The target was a HEAT repeat protein from *Catenibacillus scindens*.

Target sequence: MSKLDKVQKVVHKGKVHELVKLTQDKEEEIRMAAVSGLGEVGGDDGFNALIALLESEDEEIKIAAVKALAIVNNDHAETHLRYLMEHDSNPKIQEAIRKSLSILSKSSH

Starting nanobody (VHH), numbered sequentially along the chain: QVQLQESGGGLVQAGGSLRLSCAASGSILDRAPLTWYRQAPGKQREWVATMYRDGDTVYASSVEGRFTLSRDNAKNTVYLQMNSLKPEDTAVYYCNLYLRATFYWGQGTQVTVSS

Co-folded model of the target and the binder:
């Protein structure tokens, strides 16, 4: 079983704590898949992990967390994205936030 | 093993105030966002507020203007000052922190607001 297949199995089982460990994997592809998986699994722990990842020093992890907040089932994702938009001037982060906010506005109500 | 412990809950009349504390057994509070949740009987757990690593805060609309987060790093404690309390604020309040692949949850502190 590939490590990426392991990530998908962890997602399907909803094992948030294992996904969290995988966000620190040495391989970038595994880290990105794990961050996306946090958005798919959600819950309080998935949401809180994504909030922490918004403060990552790794630009690619931060972008992945921004994208995952667009699909996490938590009504407060927008509040954190708008906070980040006002406090992170990086153009790549700004663009990722705009896309995620657009997705959230289409699924409003 | 690092733990979070809430305290400061109790019974208070509507319009009153309480200050909750979330104390950590280690120096971790400025390394990750700290979040308060609450859960009333028969309801889903609800996000209340988050303090980011740099100390900036965001609040749920239901509590904004009434609740204030603050942090004392020397005591490894985050405080939730709750003013103008309403009966609908009645809940068990939990603090949570996620750092380096570990979730830290407290056991909760009961807040009861009587009319």
């Amino acid at each position: 079983m590939s490590k990426l297949d392991k990530v998908q199995k962890v997602v399907h089982k909803g094992k948030v704590h294992e996904l969290v460990k995988l966000t620190q994997d040495k391989e970038e592809e595994i880290r990105m898949a794990a961050v996306s998986g946090l958005g798919e699994v959600g819950g309080d722990d998935g949401f809180n992990a994504l909030i922490a990842l918004l403060e990552s020093e790794d630009e690619e992890i931060k972008i992945a967390a921004v994208k995952a907040l667009a699909i996490v089932n938590n009504d407060h994702a927008e509040t954190h994205l708008r906070y980040l938009m006002e406090h992170d001037s990086n153009p790549k982060i700004q663009e990722a936030i705009r896309k995620s906010l657009s997705i959230l506005s289409k699924s409003s109500h | 093993q690092v733990q979070l412990q809430e305290s400061g809950g109790g019974l208070v009349q509507a319009g009153g105030s309480l200050r909750l504390s979330c104390a950590a057994s280690g120096s971790i509070l400025d390394r990750a966002p700290l979040t308060w949740y609450r859960q009333a009987p028969g309801k889903q757990r609800e996000w209340v507020a988050t303090m980011y690593r740099d100390g900036d805060t965001v609040y749920a609309s239901s509590v904004e203007g009434r609740f204030t987060l603050s942090r004392d790093n020397a005591k490894n404690t985050v405080y939730l000052q709750m003013n103008s309390l309403k009966p609908e604020d009645t809940a068990v309040y939990y603090c949570n922190l996620y750092l380096r692949a570990t979730f830290y949850w407290g056991q909760g502190t009961q807040v009861t607001v009587s009319s």

All structures and binding outcomes here are computed predictions, with no measurements behind them.

## Variant 1: P33T and T50P

Calculations indicated that P33T with T50P strongly disfavored complex formation. In the starting nanobody, Pro33 in CDR1 lay against target Ile51, Ala52 and Glu55, and Thr50 in CDR2 against target His80. The variant could not be placed reliably. Proline may have distorted the strand at position 50, but neither substitution was tested alone. The starting design remained the parent sequence.

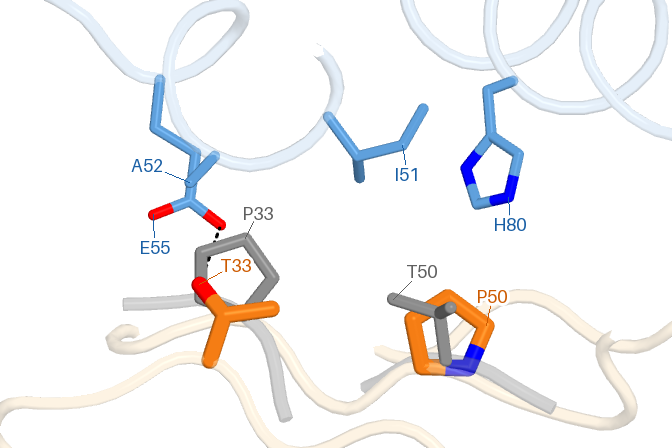
P33T and T50P with target Ile51, Ala52, Glu55 and His80; old side chains are gray, new ones orange and target residues blue. Throughout, dashed lines are the polar contacts of just the one model drawn; a bond that most other predictions lack is treated as absent in the text.

## Variant 2: P33L

P33L tightened the binder's predicted hold on the target. Leucine kept the contacts with target Ile51 and Ala52 and exchanged Glu55 for Asn48. Binder Tyr52 also reached target Ile51, and binder Phe103 reached target Asn48. A longer, more adaptable nonpolar side chain probably suited this patch. The variant became the parent sequence.

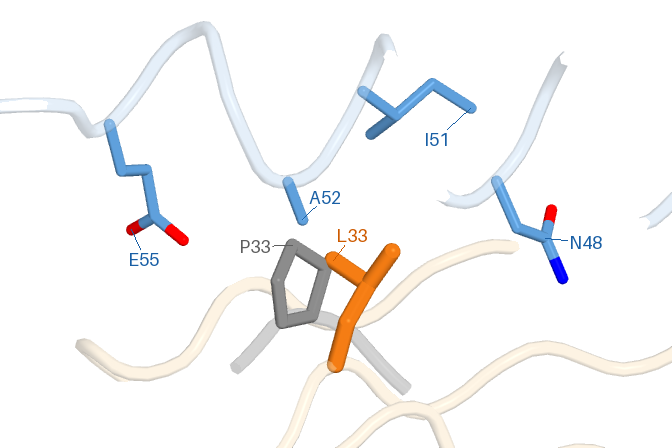
P33L with target Asn48, Ile51, Ala52 and Glu55.

## Variant 3: V58L

V58L, in CDR2, impaired predicted binding. Valine had rested on target Tyr83, whereas leucine also reached Thr79 and His80. Elsewhere, binder Ala101 lost its packing against target Val20, so the added bulk may have shifted how the nanobody sat. Val58 was retained.

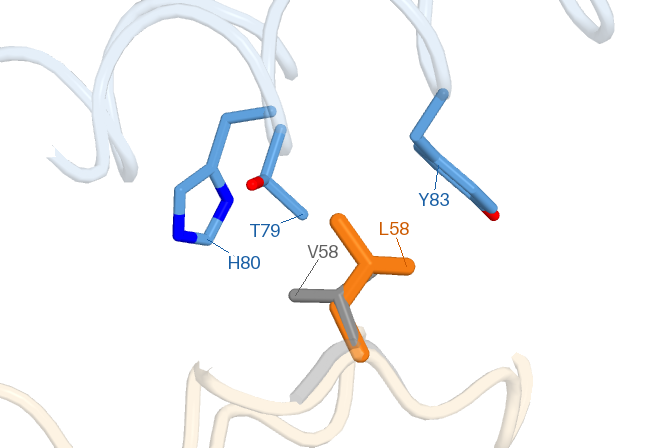
V58L beside target Thr79, His80 and Tyr83.

## Variant 4: T35H

The computed consequence of T35H was greatly strengthened binding. This CDR1 threonine had only grazed target Asn48, while histidine packed against it. The ring plausibly filled spare room, outweighing the lost contacts of binder Trp47 with target Phe47 and binder Tyr52 with target Ile51. His35 was carried forward.

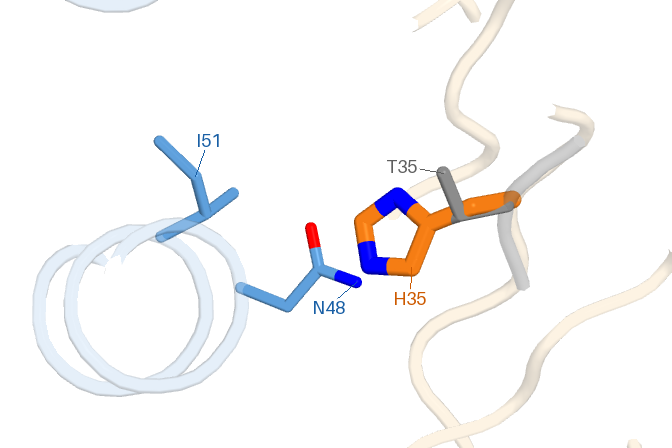
T35H with target Asn48 and Ile51.

## Variant 5: R53N

Calculations indicated that R53N disfavored complex formation. Arg53 in CDR2 had engaged target Glu55 through packing, a backbone hydrogen bond and a salt bridge. Asparagine offered only a hydrogen bond, suggesting that the charge pairing and reach had been useful here. The parent sequence was unchanged.

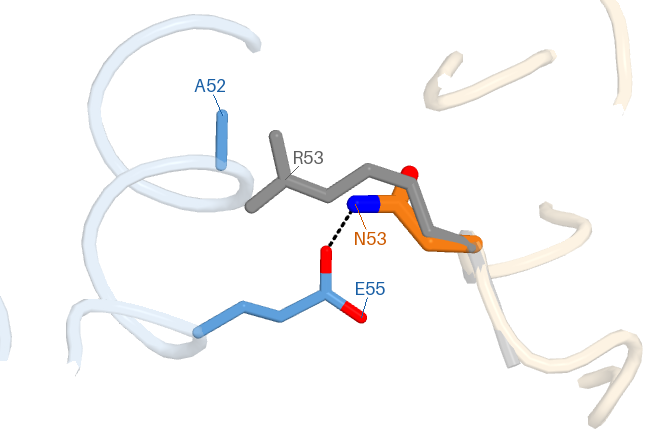
R53N near target Ala52 and Glu55.

## Variant 6: R53N, A101D and F103Q

Together, R53N, A101D and F103Q left the modelled hold tighter than that of the parent sequence. In CDR3, Ala101 had only brushed target His17 and Val20, while Asp101 made a backbone hydrogen bond to His17. Gln103 gave up phenylalanine's packing against target Val16, Val20 and Ala49, but hydrogen-bonded to target Asn48 and the backbone of Asp45.

Binder Asn53 scarcely reached target Glu55. Since R53N alone had been unfavorable, the gain probably came from one or both CDR3 changes. All three substitutions entered the parent sequence.

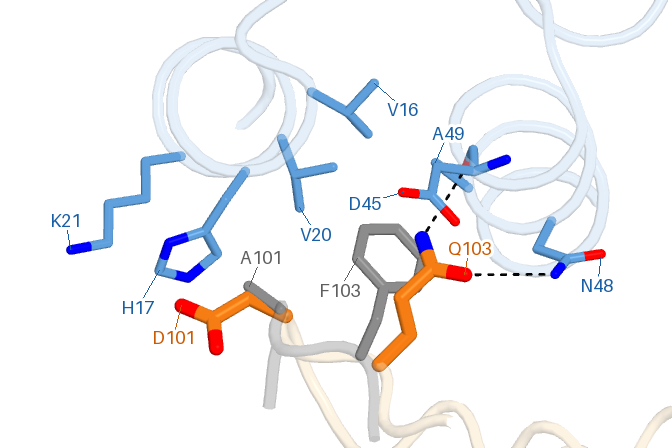
F103Q and A101D with target Val16, His17, Val20, Asp45 and Asn48.

## Variant 7: D101Q

D101Q severely impaired predicted binding. Binder Asp101 had made a backbone hydrogen bond to target His17, and with glutamine no dependable complex emerged. Aspartate's charge or compact shape may have mattered near target Lys21, although the contacts did not establish this. Asp101 stayed.

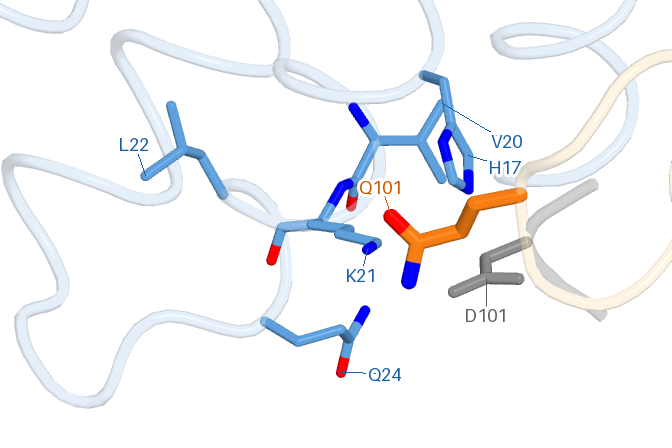
D101Q laid onto the parent's pose, near target His17, Val20 and Lys21.

## Variant 8: Y59L

The predicted result of Y59L was much weaker binding. Tyr59 in CDR2 had made only glancing contact with target Thr79, yet the variant had no reliable binding arrangement. The contacts did not explain this; the ring may have supported the nanobody's own structure. Tyr59 was kept.

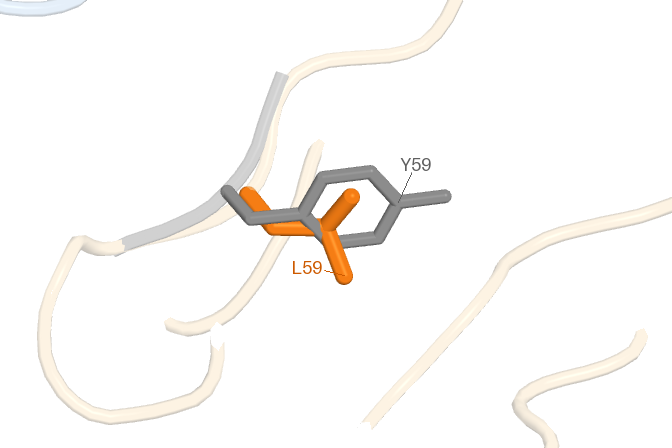
Y59L laid onto the parent's pose, with no target residue close enough to draw.

## Variant 9: L33G, N53Y and D101Q

In the calculations, L33G, N53Y and D101Q together strongly disfavored complex formation, leaving the binder's placement uncertain. Glycine removed the side chain that had met target Ile51 and Ala52, and tyrosine added bulk near target Glu55. D101Q had been very damaging alone, so the effects of the other two could not be judged. None was adopted.

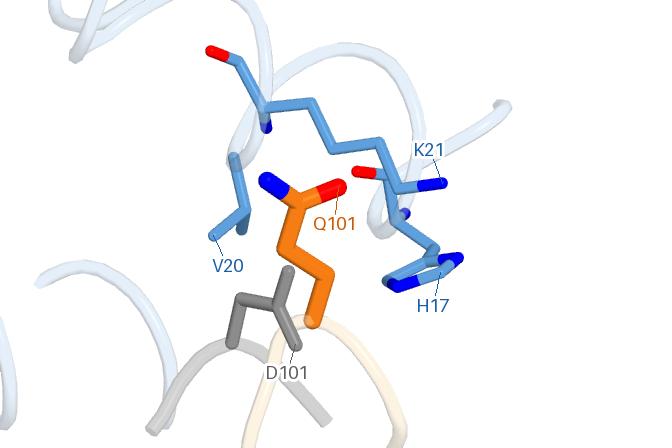
D101Q in this variant, laid onto the parent's pose beside target His17, Val20 and Lys21.

## Variant 10: D56W

D56W left the predicted hold about as it was. Asp56 in CDR2 had hydrogen-bonded to target Tyr83 and His87. Tryptophan packed against both instead, and binder Tyr52 regained contact with target Ile51. The added packing apparently offset the lost hydrogen bonds, and the parent sequence kept Asp56.

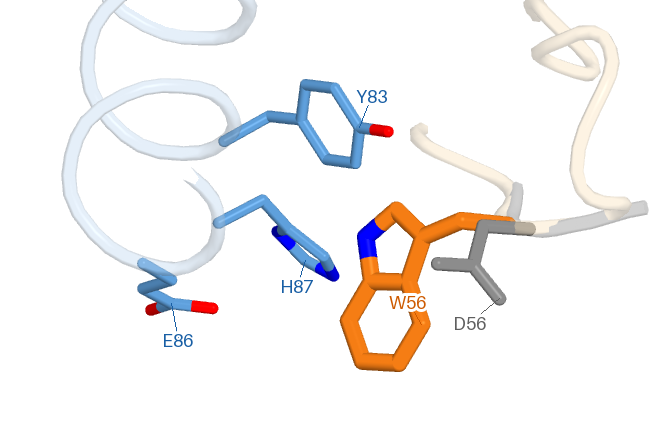
D56W with target Tyr83, Glu86 and His87.

## Variant 11: L33I and V58F

Pairing L33I with V58F sharply impaired computed binding, and no trustworthy pose was found. Binder Leu33 had contacted target Ile51 and Ala52, and binder Val58 target Thr79 and Tyr83. Both replacements were still hydrophobic, so shape was a likely problem: isoleucine branches nearer the backbone, and phenylalanine is bulkier than the leucine that had already fared poorly at 58. Neither was kept.

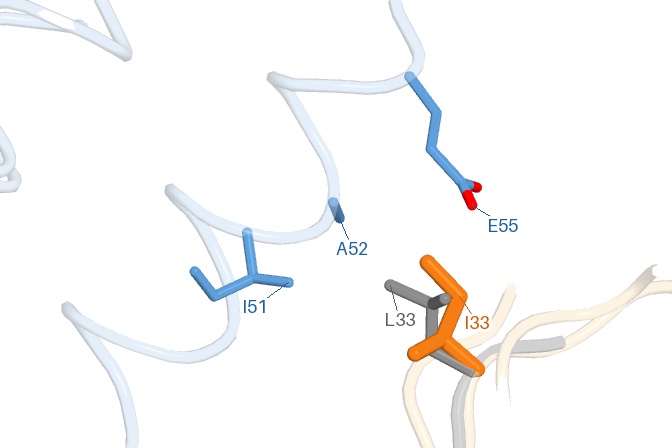
L33I laid onto the parent's pose, with target Ile51, Ala52 and Glu55.

## Variant 12: Y98W

The modelled consequence of Y98W was greatly weakened binding. Tryptophan kept this CDR3 position's contacts with target Asn48, Ala49 and Ala52 and added Val20. However, binder Asp101 lost its hydrogen bond to target His17. Binder Gln103 lost those to target Asn48 and the Asp45 backbone, though it gained another to Asp45. The larger ring seemingly displaced its loop neighbors, and Tyr98 was retained.

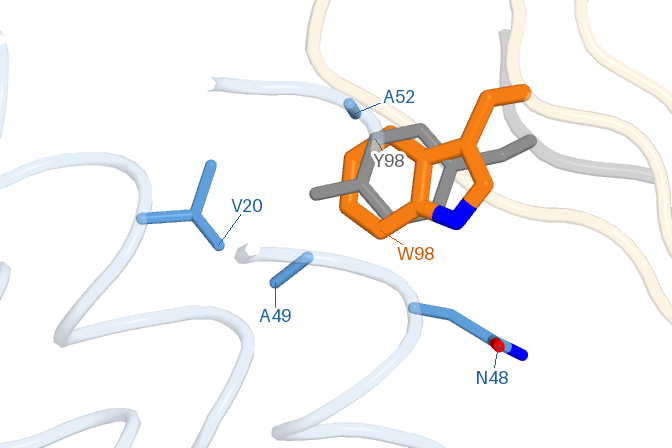
Y98W with target Val20, Asn48, Ala49 and Ala52.

## Variant 13: D101Y

Calculations indicated that D101Y disfavored complex formation. Tyrosine preserved the backbone hydrogen bond to target His17 and added packing against Val20 and Gln24. This may explain why it cost less than glutamine, while still not making up for the missing carboxylate. The parent sequence stood.

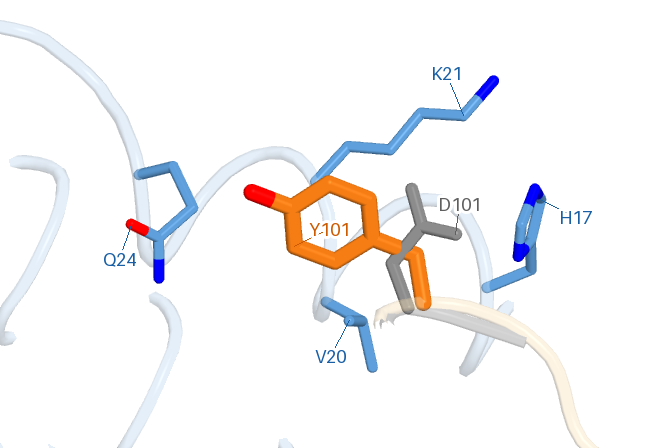
D101Y with target His17, Val20, Lys21 and Gln24.

## Variant 14: D101A

D101A left the predicted hold far looser. Aspartate's backbone hydrogen bond to target His17 gave way to a complex too uncertain to interpret. Alanine had been tolerated alongside binder Arg53 and Phe103, so the need for aspartate appeared to depend on the surrounding sequence. The reversion was discarded.

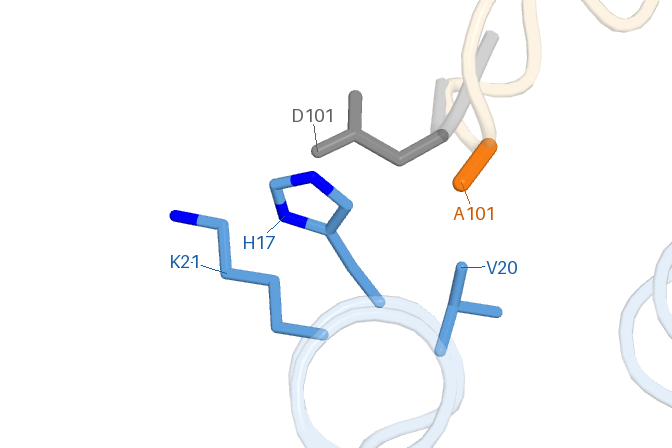
D101A laid onto the parent's pose, near target His17, Val20 and Lys21.

## Variant 15: Y52G and N53K

Y52G with N53K greatly impaired predicted binding and gave no convincing pose. Binder Tyr52 had hydrogen-bonded to target His80 and leaned on Tyr83. Glycine removed that side chain and may have loosened CDR2; any attraction between the new lysine and target Glu55 seemed insufficient to compensate. The pair was dropped.

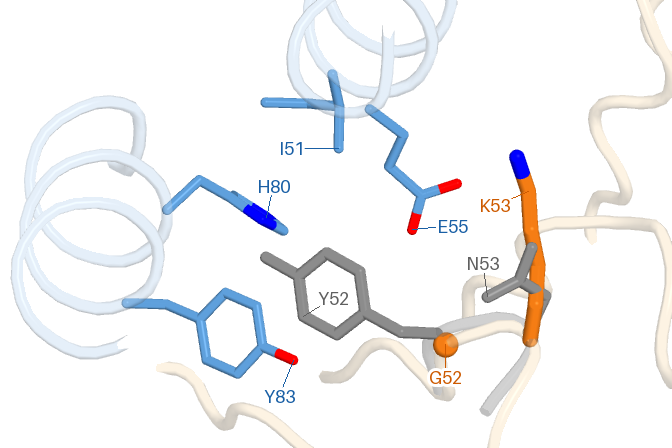
Y52G and N53K laid onto the parent's pose, with target Ile51, Glu55, His80 and Tyr83.

## Variant 16: T50H and Y52R

The computed result of T50H with Y52R was stronger binding. Binder His50 kept threonine's contact with target His80 and added Ile51. Binder Arg52 hydrogen-bonded to target Tyr83 in place of His80 and packed against Tyr83 and Glu55, where its positive charge may have helped.

Elsewhere, target Ile51 exchanged binder Leu33 for His35, and binder Asp101 gained packing against target His17 and Val20. Neither substitution could be credited alone, and both joined the parent sequence.

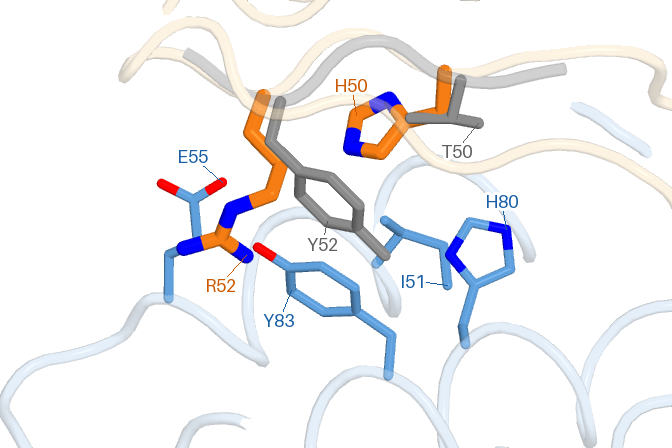
Y52R and T50H with target Ile51, Glu55, His80 and Tyr83.

## Variant 17: D101G and Q103L

Calculations indicated that D101G with Q103L strongly disfavored complex formation. Binder Asp101 had engaged target His17, Val20 and Lys21, whereas glycine merely skimmed Val20. Binder Leu103 still met target Asp45 but lacked glutamine's hydrogen bonds. These losses probably outweighed a new hydrogen bond from binder His50 to target Glu55. Neither substitution was carried forward.

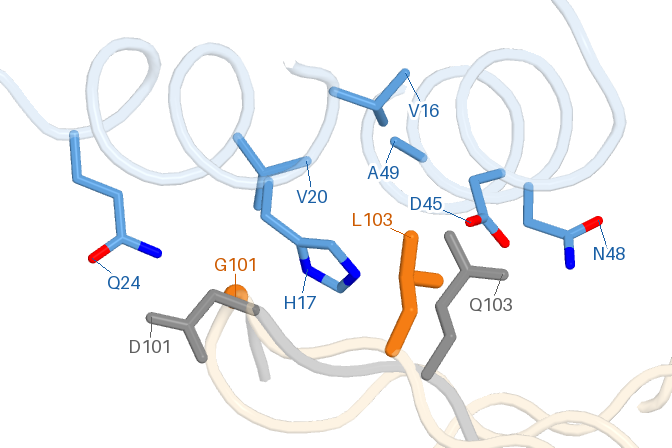
Q103L and D101G with target His17, Val20, Asp45 and Asn48.

## What the predictions favored

Variant 16 was the best design overall, with far better predicted binding than the start. It carried P33L, T35H, T50H, Y52R, R53N, A101D and F103Q.

Final sequence: QVQLQESGGGLVQAGGSLRLSCAASGSILDRALLHWYRQAPGKQREWVAHMRNDGDTVYASSVEGRFTLSRDNAKNTVYLQMNSLKPEDTAVYYCNLYLRDTQYWGQGTQVTVSS

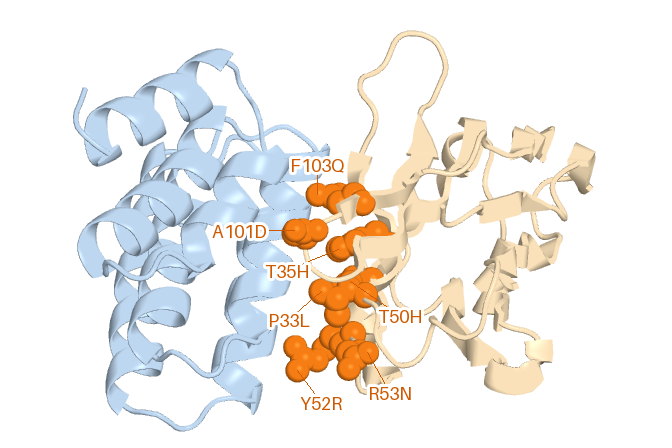
The final complex, with the target pale blue, the binder pale orange and side chains that differ from the start as orange spheres.

The predictions favored polar partners for target Asp44, Asp45 and Asn48. Binder Tyr37, Asn96, Gln103 and Trp105 supplied hydrogen bonds and Arg45 a salt bridge, though of these only position 103 was varied. Histidine at binder position 35, against target Asn48, gave the clearest gain from a single substitution.

Around target Ile51 and Ala52, the models favored packing by binder Leu33, His50 and Tyr98. The target helix bearing His80 and Tyr83 was met by nonpolar Trp47 and Val58 and polar His50, Arg52 and Asp56 from the binder. Beside target His17 and Lys21, short, acidic Asp101 outperformed every replacement tried.

The predictions argued against enlarging binder residues 58 or 98, replacing Tyr59 with leucine, and combinations that put glycine or proline at contact positions. Extra packing was no guarantee of improvement, particularly when it came at the expense of the CDR3 hydrogen bonds.